Mutating a minibinder against an alphaproteobacterial cytochrome c domain-containing protein

Target sequence: MADTHPTLEAADIELGEYLSSGCTSCHLISGEQSNIPSIVGWELEGFIYVLEAYRSGELENEVMQNIALSLDDEEILSLAAYFFTVGRDQETE

Starting binder sequence: PRAAKIARMLLRSAQHSIGALRIVRQMFTQMIDKIERSGESSEEAREDKRILEEAREEAEEMIRELN

A model of the two together, with the target as the first chain:
Amino acid sequence: MADTHPTLEAADIELGEYLSSGCTSCHLISGEQSNIPSIVGWELEGFIYVLEAYRSGELENEVMQNIALSLDDEEILSLAAYFFTVGRDQETE
Amino acid sequence: PRAAKIARMLLRSAQHSIGALRIVRQMFTQMIDKIERSGESSEEAREDKRILEEAREEAEEMIRELN
């Protein structure tokens, strides 16, 4: 337990799964749509960075900025962990 | 620098998806623009910009390879 990834261990994957429905309405788990990138399997720190950048306005996209502004740090962490975990599970199959 | 770590992680996350690579490329461009607009000329800022420019070129190459 103490030797696992600290960010992943701190995350609430069940909260991430609950929140994920707002993401997957556009970001399909099954794959990429034309202008909407796949977010499954992103590394935790990269996912967190991107959402933080939208929230701060460093990355500009009206839809994603509005979504990112609705999330707090715990929710972002939980979503990152959820999508990382889903990607890992898909690789094992 | 921090920019190098971030660029590497974003590219690795996006490398199998043209849509993700296009977003990451746009992110690199916006980060470069932010540094340029800040007017900061420190060695760290110059190195970060150089790293981001190289990462943007790498993303473009990956997009071409996936097409």

The site on the target comprised loop residues Ser34, Asn35, Pro37 to Glu43 and Gly57 to Glu60, with helical Glu45, Gly46, Tyr49, Val50, Gly87, Gln90 and Glu91. All structures and binding effects here, however plausible, were computed rather than measured. Each variant was compared with the current lead, initially the starting binder, which had no reliable placement on the target.

Variant 1. Lysine went in place of Ile23, in the binder's second helix, where no contacts could be assigned. This was predicted to diminish binding. The binder still lacked a dependable position, leaving the cause unclear.

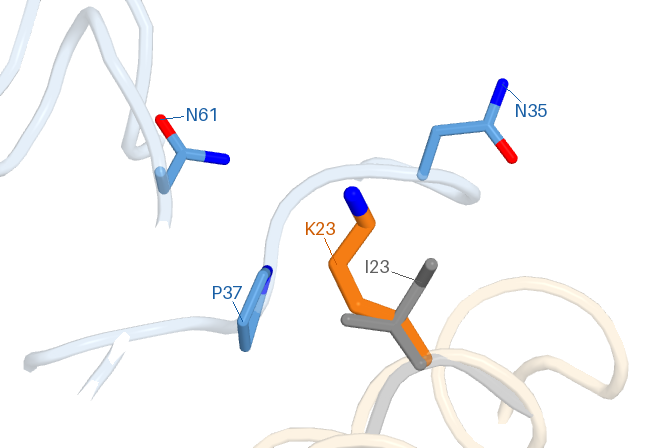
Lysine in place of binder Ile23 near target Asn35, Pro37 and Asn61, with the old side chain gray, the new orange and target residues blue. Only one of the repeated predictions is pictured each time, with dashes for its possible hydrogen bonds; the text goes by what most predictions agree on, which may be fewer bonds.

Variant 2. The binder received phenylalanine in place of first-helix Leu10 and methionine in place of second-helix Val24, neither with known contacts. The pair was predicted to diminish binding. No credible complex emerged to explain why.

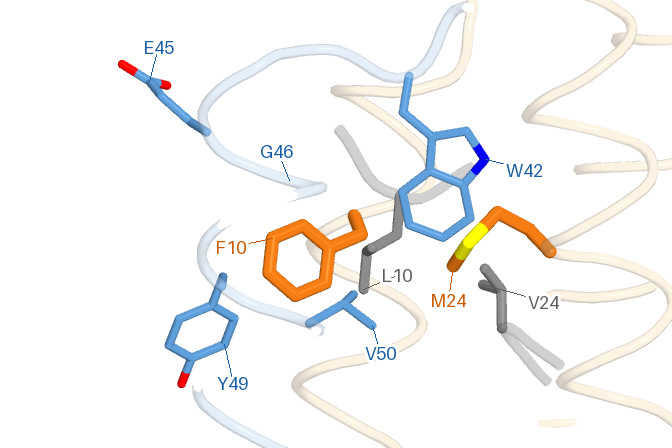
Phenylalanine in place of binder Leu10 and methionine in place of Val24, with target Trp42, Tyr49 and Val50.

Variant 3. Proline went in place of Ala20, early in the binder's second helix and also without assignable contacts. It was predicted to boost binding greatly, and this variant became the current lead. The binder now had a defined position, with Pro20 against target Trp42. Proline's ring suits an aromatic face and may also have stiffened the start of the helix.

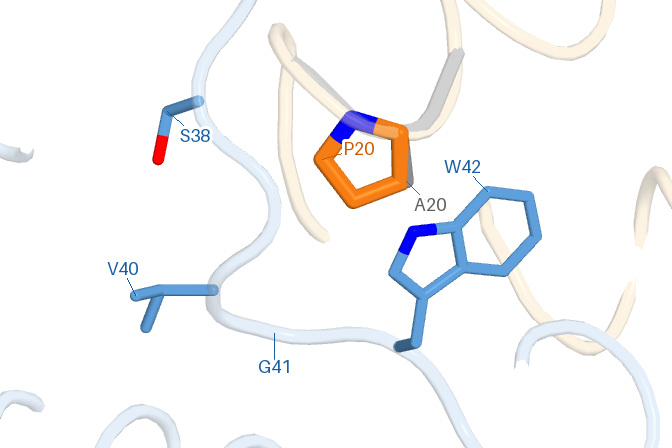
Proline in place of binder Ala20, with target Ser38, Val40, Gly41 and Trp42.

Variant 4. Lysine went in place of binder Leu10, which rested on target Tyr49, and serine in place of Gly19, which grazed target Pro37 and Ser38. A large drop in binding was predicted. The placement became unreliable, perhaps through charge at a nonpolar contact or crowding at position 19.

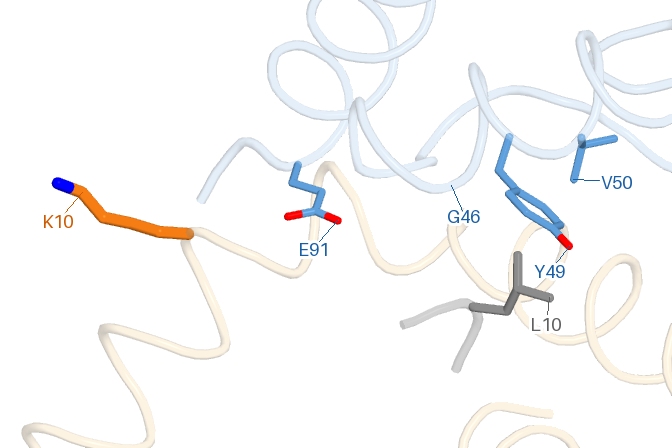
Lysine in place of binder Leu10, with target Gly46, Tyr49 and Val50.

Variant 5. The mutation was tyrosine in place of Ser13, in the binder's first helix. The serine lay against target Trp42 and Glu43, hydrogen-bonding backbone to backbone with Glu43 and also to the backbone of Gly46. Predicted binding diminished sharply. No trustworthy complex remained, probably because tyrosine was too bulky for so close an approach.

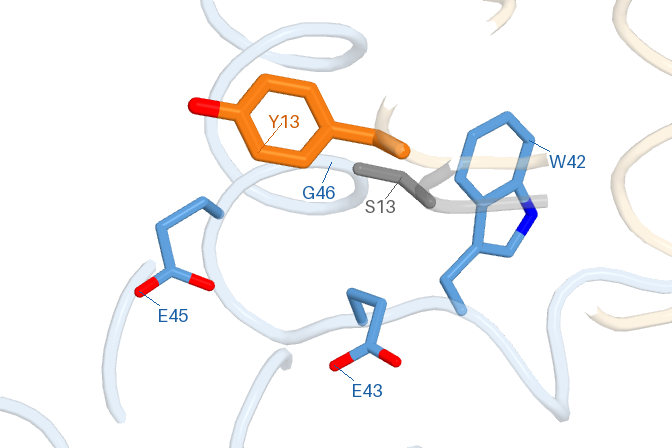
Tyrosine in place of binder Ser13, with target Trp42, Glu43 and Gly46.

Variant 6. Proline went in place of binder Met9, a first-helix residue touching target Glu45 and Tyr49. The mutation was predicted to diminish binding. Pro9 made no lasting contact, and although binder Ser13 gained a hydrogen bond to the target's Glu43 backbone, the salt bridge from binder Arg12 to target Glu45 disappeared. Proline probably lacked the reach and strained the helix.

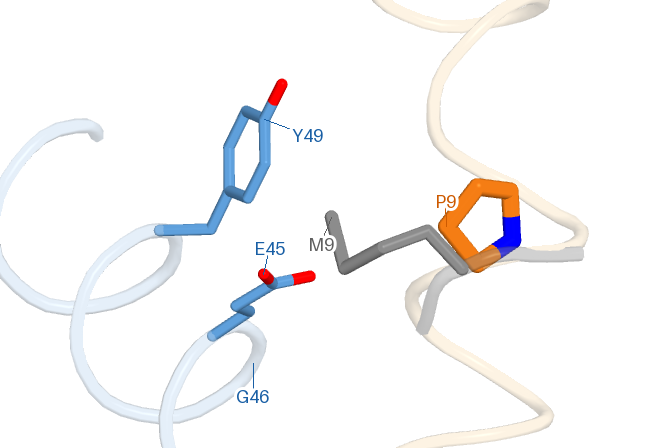
Proline in place of binder Met9, with target Glu45, Gly46 and Tyr49.

Variant 7. This binder carried aspartate in place of Gly19, which skimmed target Pro37 and Ser38, and serine in place of Pro20, which lay on target Trp42. Together they were predicted to diminish binding greatly. The binder lost its defined position, plausibly from giving up the proline, though the aspartate may have contributed.

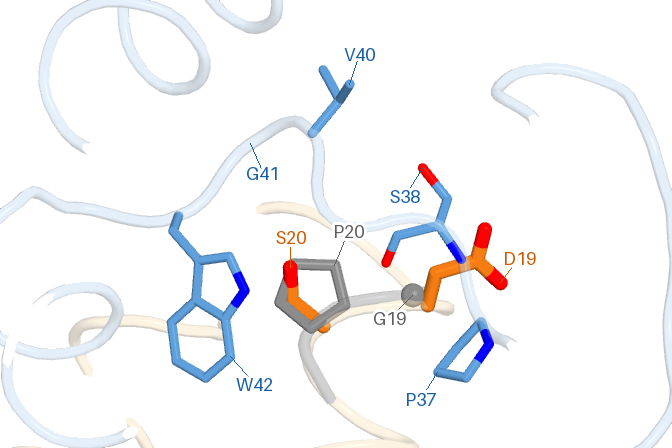
Aspartate in place of binder Gly19 and serine in place of Pro20, with target Pro37, Ser38 and Trp42.

Variant 8. Phenylalanine went in place of binder Met9, the neighbor of target Glu45 and Tyr49. Binding was predicted to diminish. Phe9 kept those contacts and reached target Gly46, but binder Arg12 lost its salt bridge to Glu45, and binder Ser13 its hydrogen bond to Gly46. The rigid ring may have displaced interactions that flexible methionine accommodated.

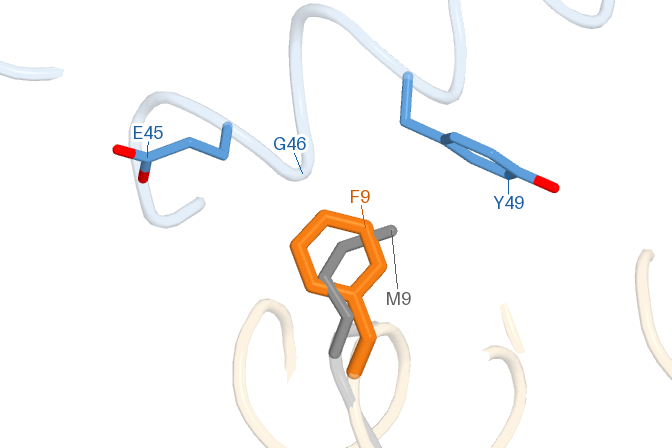
Phenylalanine in place of binder Met9, with target Glu45, Gly46 and Tyr49.

Variant 9. Alanine in place of binder Ser13 removed the hydroxyl from the residue nestled against target Trp42, Glu43 and Gly46. The prediction was for greatly diminished binding. The complex could no longer be modelled with confidence, suggesting that the hydroxyl mattered as well as small size.

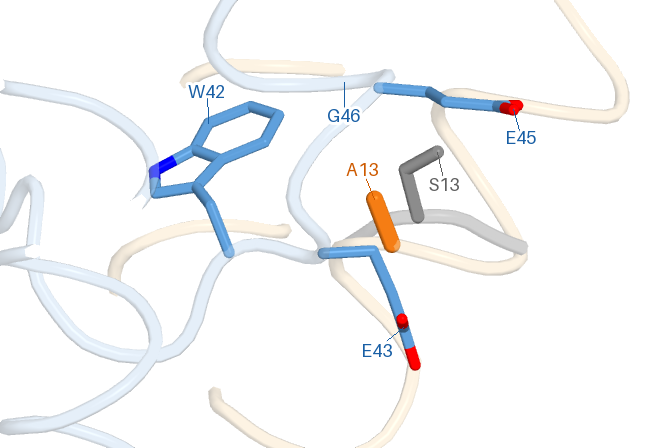
Alanine in place of binder Ser13, with target Trp42, Glu43 and Gly46.

Variant 10. Asparagine went in place of His16, a binder loop residue that brushed target Glu91, and alanine in place of Pro20, the partner of target Trp42. Predicted binding fell steeply. The placement was uncertain again, as it had been with the original Ala20, though asparagine's share could not be separated.

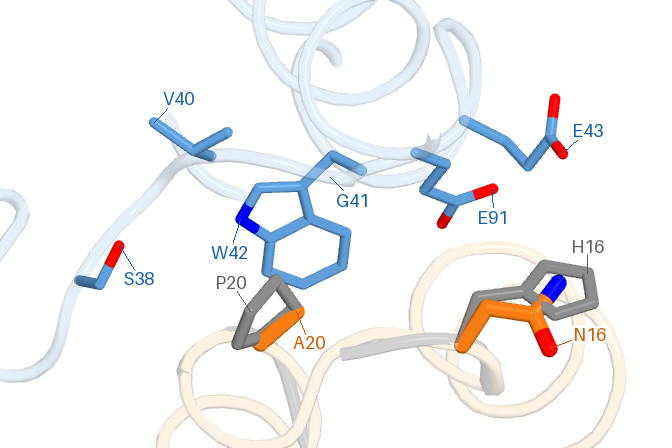
Asparagine in place of binder His16 and alanine in place of Pro20, with target Trp42 and Glu91.

Variant 11. The binder's loop took arginine in place of His16 and phenylalanine in place of Ser17. The histidine had only slight contact with target Glu91, and the serine with target Val40 and Gly41. The pair was predicted to boost binding and was kept in the current lead. Arg16 formed salt bridges with target Glu43 and Glu91, while Phe17 settled against Val40, Gly41, Gly87 and Glu91. Complementary charge and fuller packing could each have helped.

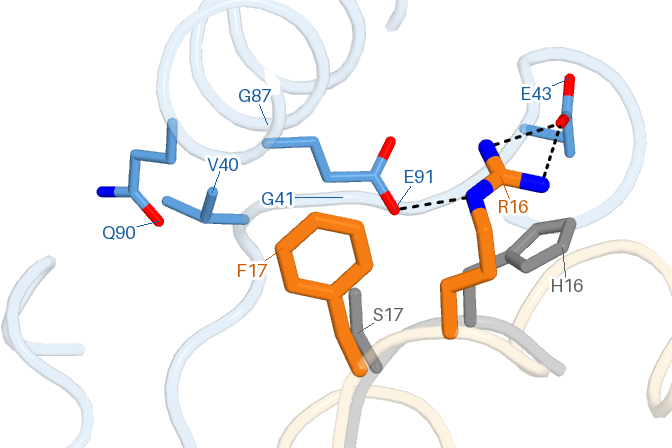
Arginine in place of binder His16 and phenylalanine in place of Ser17, with target Val40, Gly41, Glu43, Gly87 and Glu91.

Variant 12. Alanine in place of binder Ser13 was tried on the new lead, where serine still engaged target Trp42, Glu43 and Gly46. It was predicted to diminish binding, less severely than before. Ala13 retained the Trp42 contact and the backbone bond to Glu43 but lost the bond to Gly46. The altered loop may have held the binder in position.

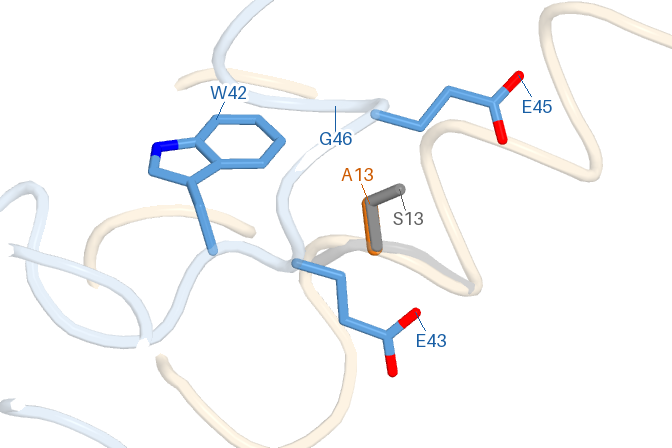
Alanine in place of binder Ser13, alongside target Trp42, Glu43, Glu45 and Gly46.

Variant 13. Glutamate went in place of Lys34, which hydrogen-bonded from the binder's second helix to the backbone of target Glu58. The charge reversal was predicted to diminish binding. Glu34 lost that bond and sat near target Glu60, where like charges probably repelled.

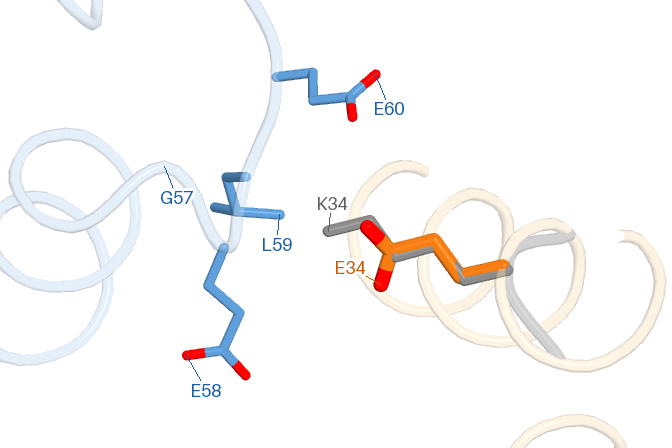
Glutamate in place of binder Lys34, with target Glu58, Leu59 and Glu60.

Variant 14. Lysine went in place of first-helix Ala14, which touched target Trp42, and aspartate in place of binder Arg16, which paired with target Glu43 and Glu91. A large loss of binding was predicted. Neither new residue held a steady contact. Binder Leu10 and Gln15 found new contacts, but Ser13 lost its backbone bond to target Glu43. Lysine was probably too long for its spot, and aspartate poorly matched to the glutamates.

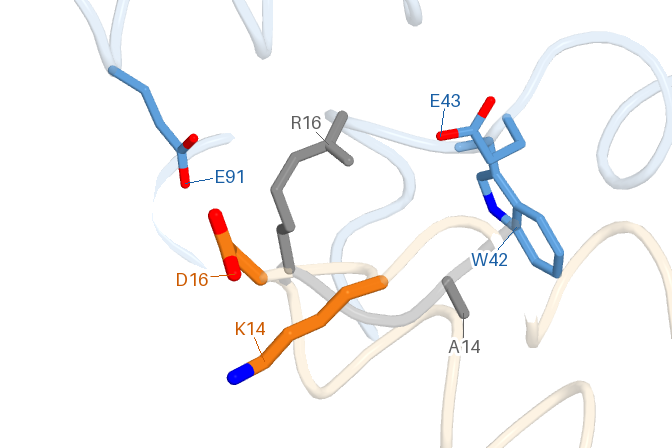
Lysine in place of binder Ala14 and aspartate in place of Arg16, with target Trp42, Glu43 and Glu91.

Variant 15. The binder took valine in place of Ala14, beside target Trp42, and isoleucine in place of Arg16, between target Glu43 and Glu91. These were predicted to diminish binding greatly. Val14 still touched Trp42 and Ile16 touched Glu91, but the salt bridges vanished and binder Phe17 left target Val40. Lost charge pairing, added bulk at position 14, or both could have been responsible.

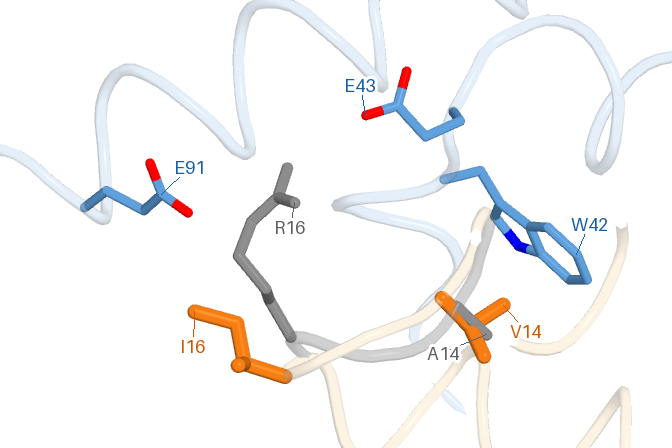
Valine in place of binder Ala14 and isoleucine in place of Arg16, with target Trp42, Glu43 and Glu91.

Variant 16. Isoleucine went in place of Met27, which reached from the binder's second helix to target Tyr49 and Leu59. The mutation was predicted to boost binding greatly and joined the current lead. Ile27 kept Leu59 and exchanged Tyr49 for Val50. Its compact, branched side chain probably fitted these aliphatic residues more snugly.

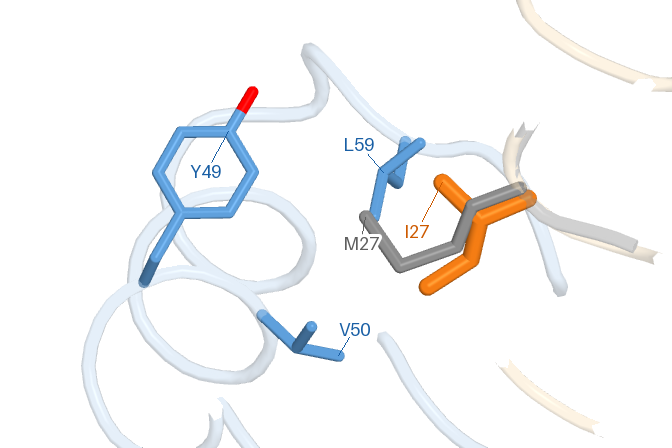
Isoleucine in place of binder Met27, with target Tyr49, Val50 and Leu59.

Variant 17. Lysine went in place of binder Arg16, whose salt bridge in this lead was with target Glu91. Binding was predicted to diminish. Lys16 only grazed Glu91, although binder Leu10 gained contact with target Trp42. Positive charge alone seemed insufficient without arginine's reach and broad hydrogen-bonding tip.

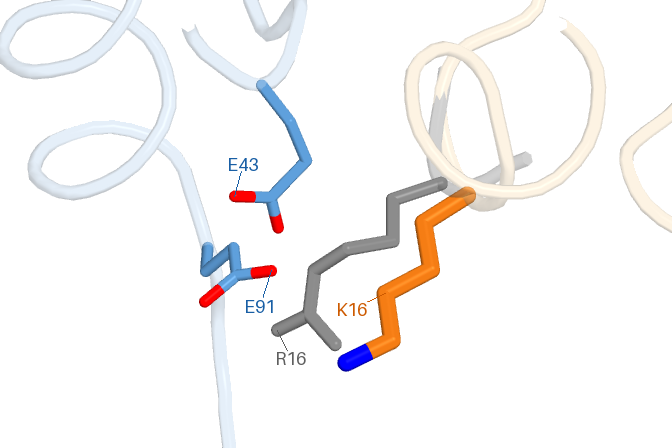
Lysine in place of binder Arg16, with target Glu43 and Glu91.

Variant 18. The mutation was aspartate in place of binder Pro20, which leaned on target Trp42. Predicted binding diminished sharply. Asp20 hydrogen-bonded to target Ser38, Ile39 and Trp42, and binder Lys5 paired with target Glu45. However, the binder shifted, pulling Met9 and Leu10 off target Tyr49 and breaking the backbone bond between binder Ser13 and target Glu43. The new polar contacts apparently did not repay that disruption.

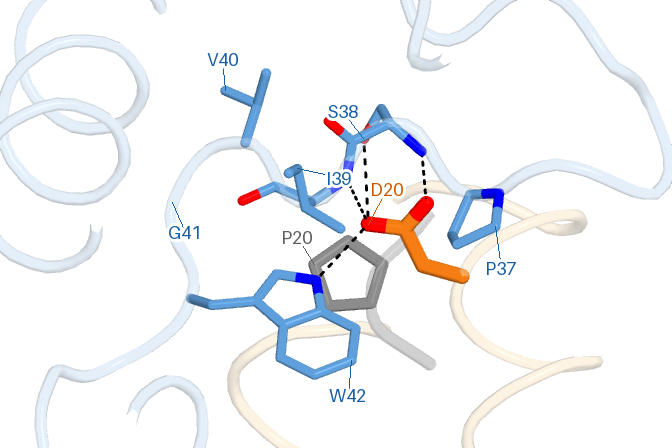
Aspartate in place of binder Pro20, with target Pro37, Ser38, Ile39 and Trp42.

The best design overall was variant 16, carrying Arg16, Phe17, Pro20 and Ile27. It had a confidently modelled interface and was predicted to bind far better than the starting binder.

Final binder sequence: PRAAKIARMLLRSAQRFIGPLRIVRQIFTQMIDKIERSGESSEEAREDKRILEEAREEAEEMIRELN

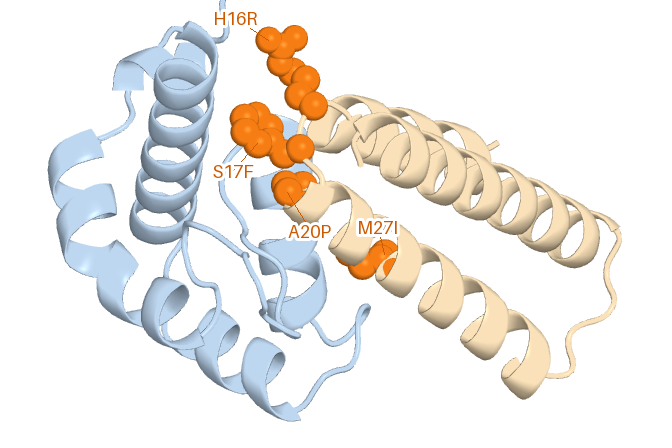
The whole final complex, with the target pale blue, the binder pale orange and the side chains that differ from the start as orange spheres.

The predictions favored close, largely nonpolar packing around target Trp42, supplied by binder Pro20 together with Ala14, Ile23 and Val24. Branched, aliphatic Ile27 suited target Val50 and Leu59, while binder Ile6, Met9 and Leu10 covered target Tyr49. Binder position 13 called for serine, small enough to approach the target's Glu43 backbone and able to hydrogen-bond to Gly46.

Around that core, the predictions favored positive charge facing the target's acidic patches: binder Arg16 at Glu91 and Lys34 near Glu58 and Glu60. Binder Arg12 and Arg37 also paired with target Glu45 and Glu60, though neither was mutated. Binder Phe17 covered target Val40, Gly41 and Gly87, but its benefit was seen only together with Arg16.

The predictions argued against replacing binder Pro20, Ser13 or Arg16, against proline or phenylalanine at position 9, and against acidic side chains beside the target's glutamates. Extra contacts were not favored when they came at the cost of the existing packing and hydrogen bonds.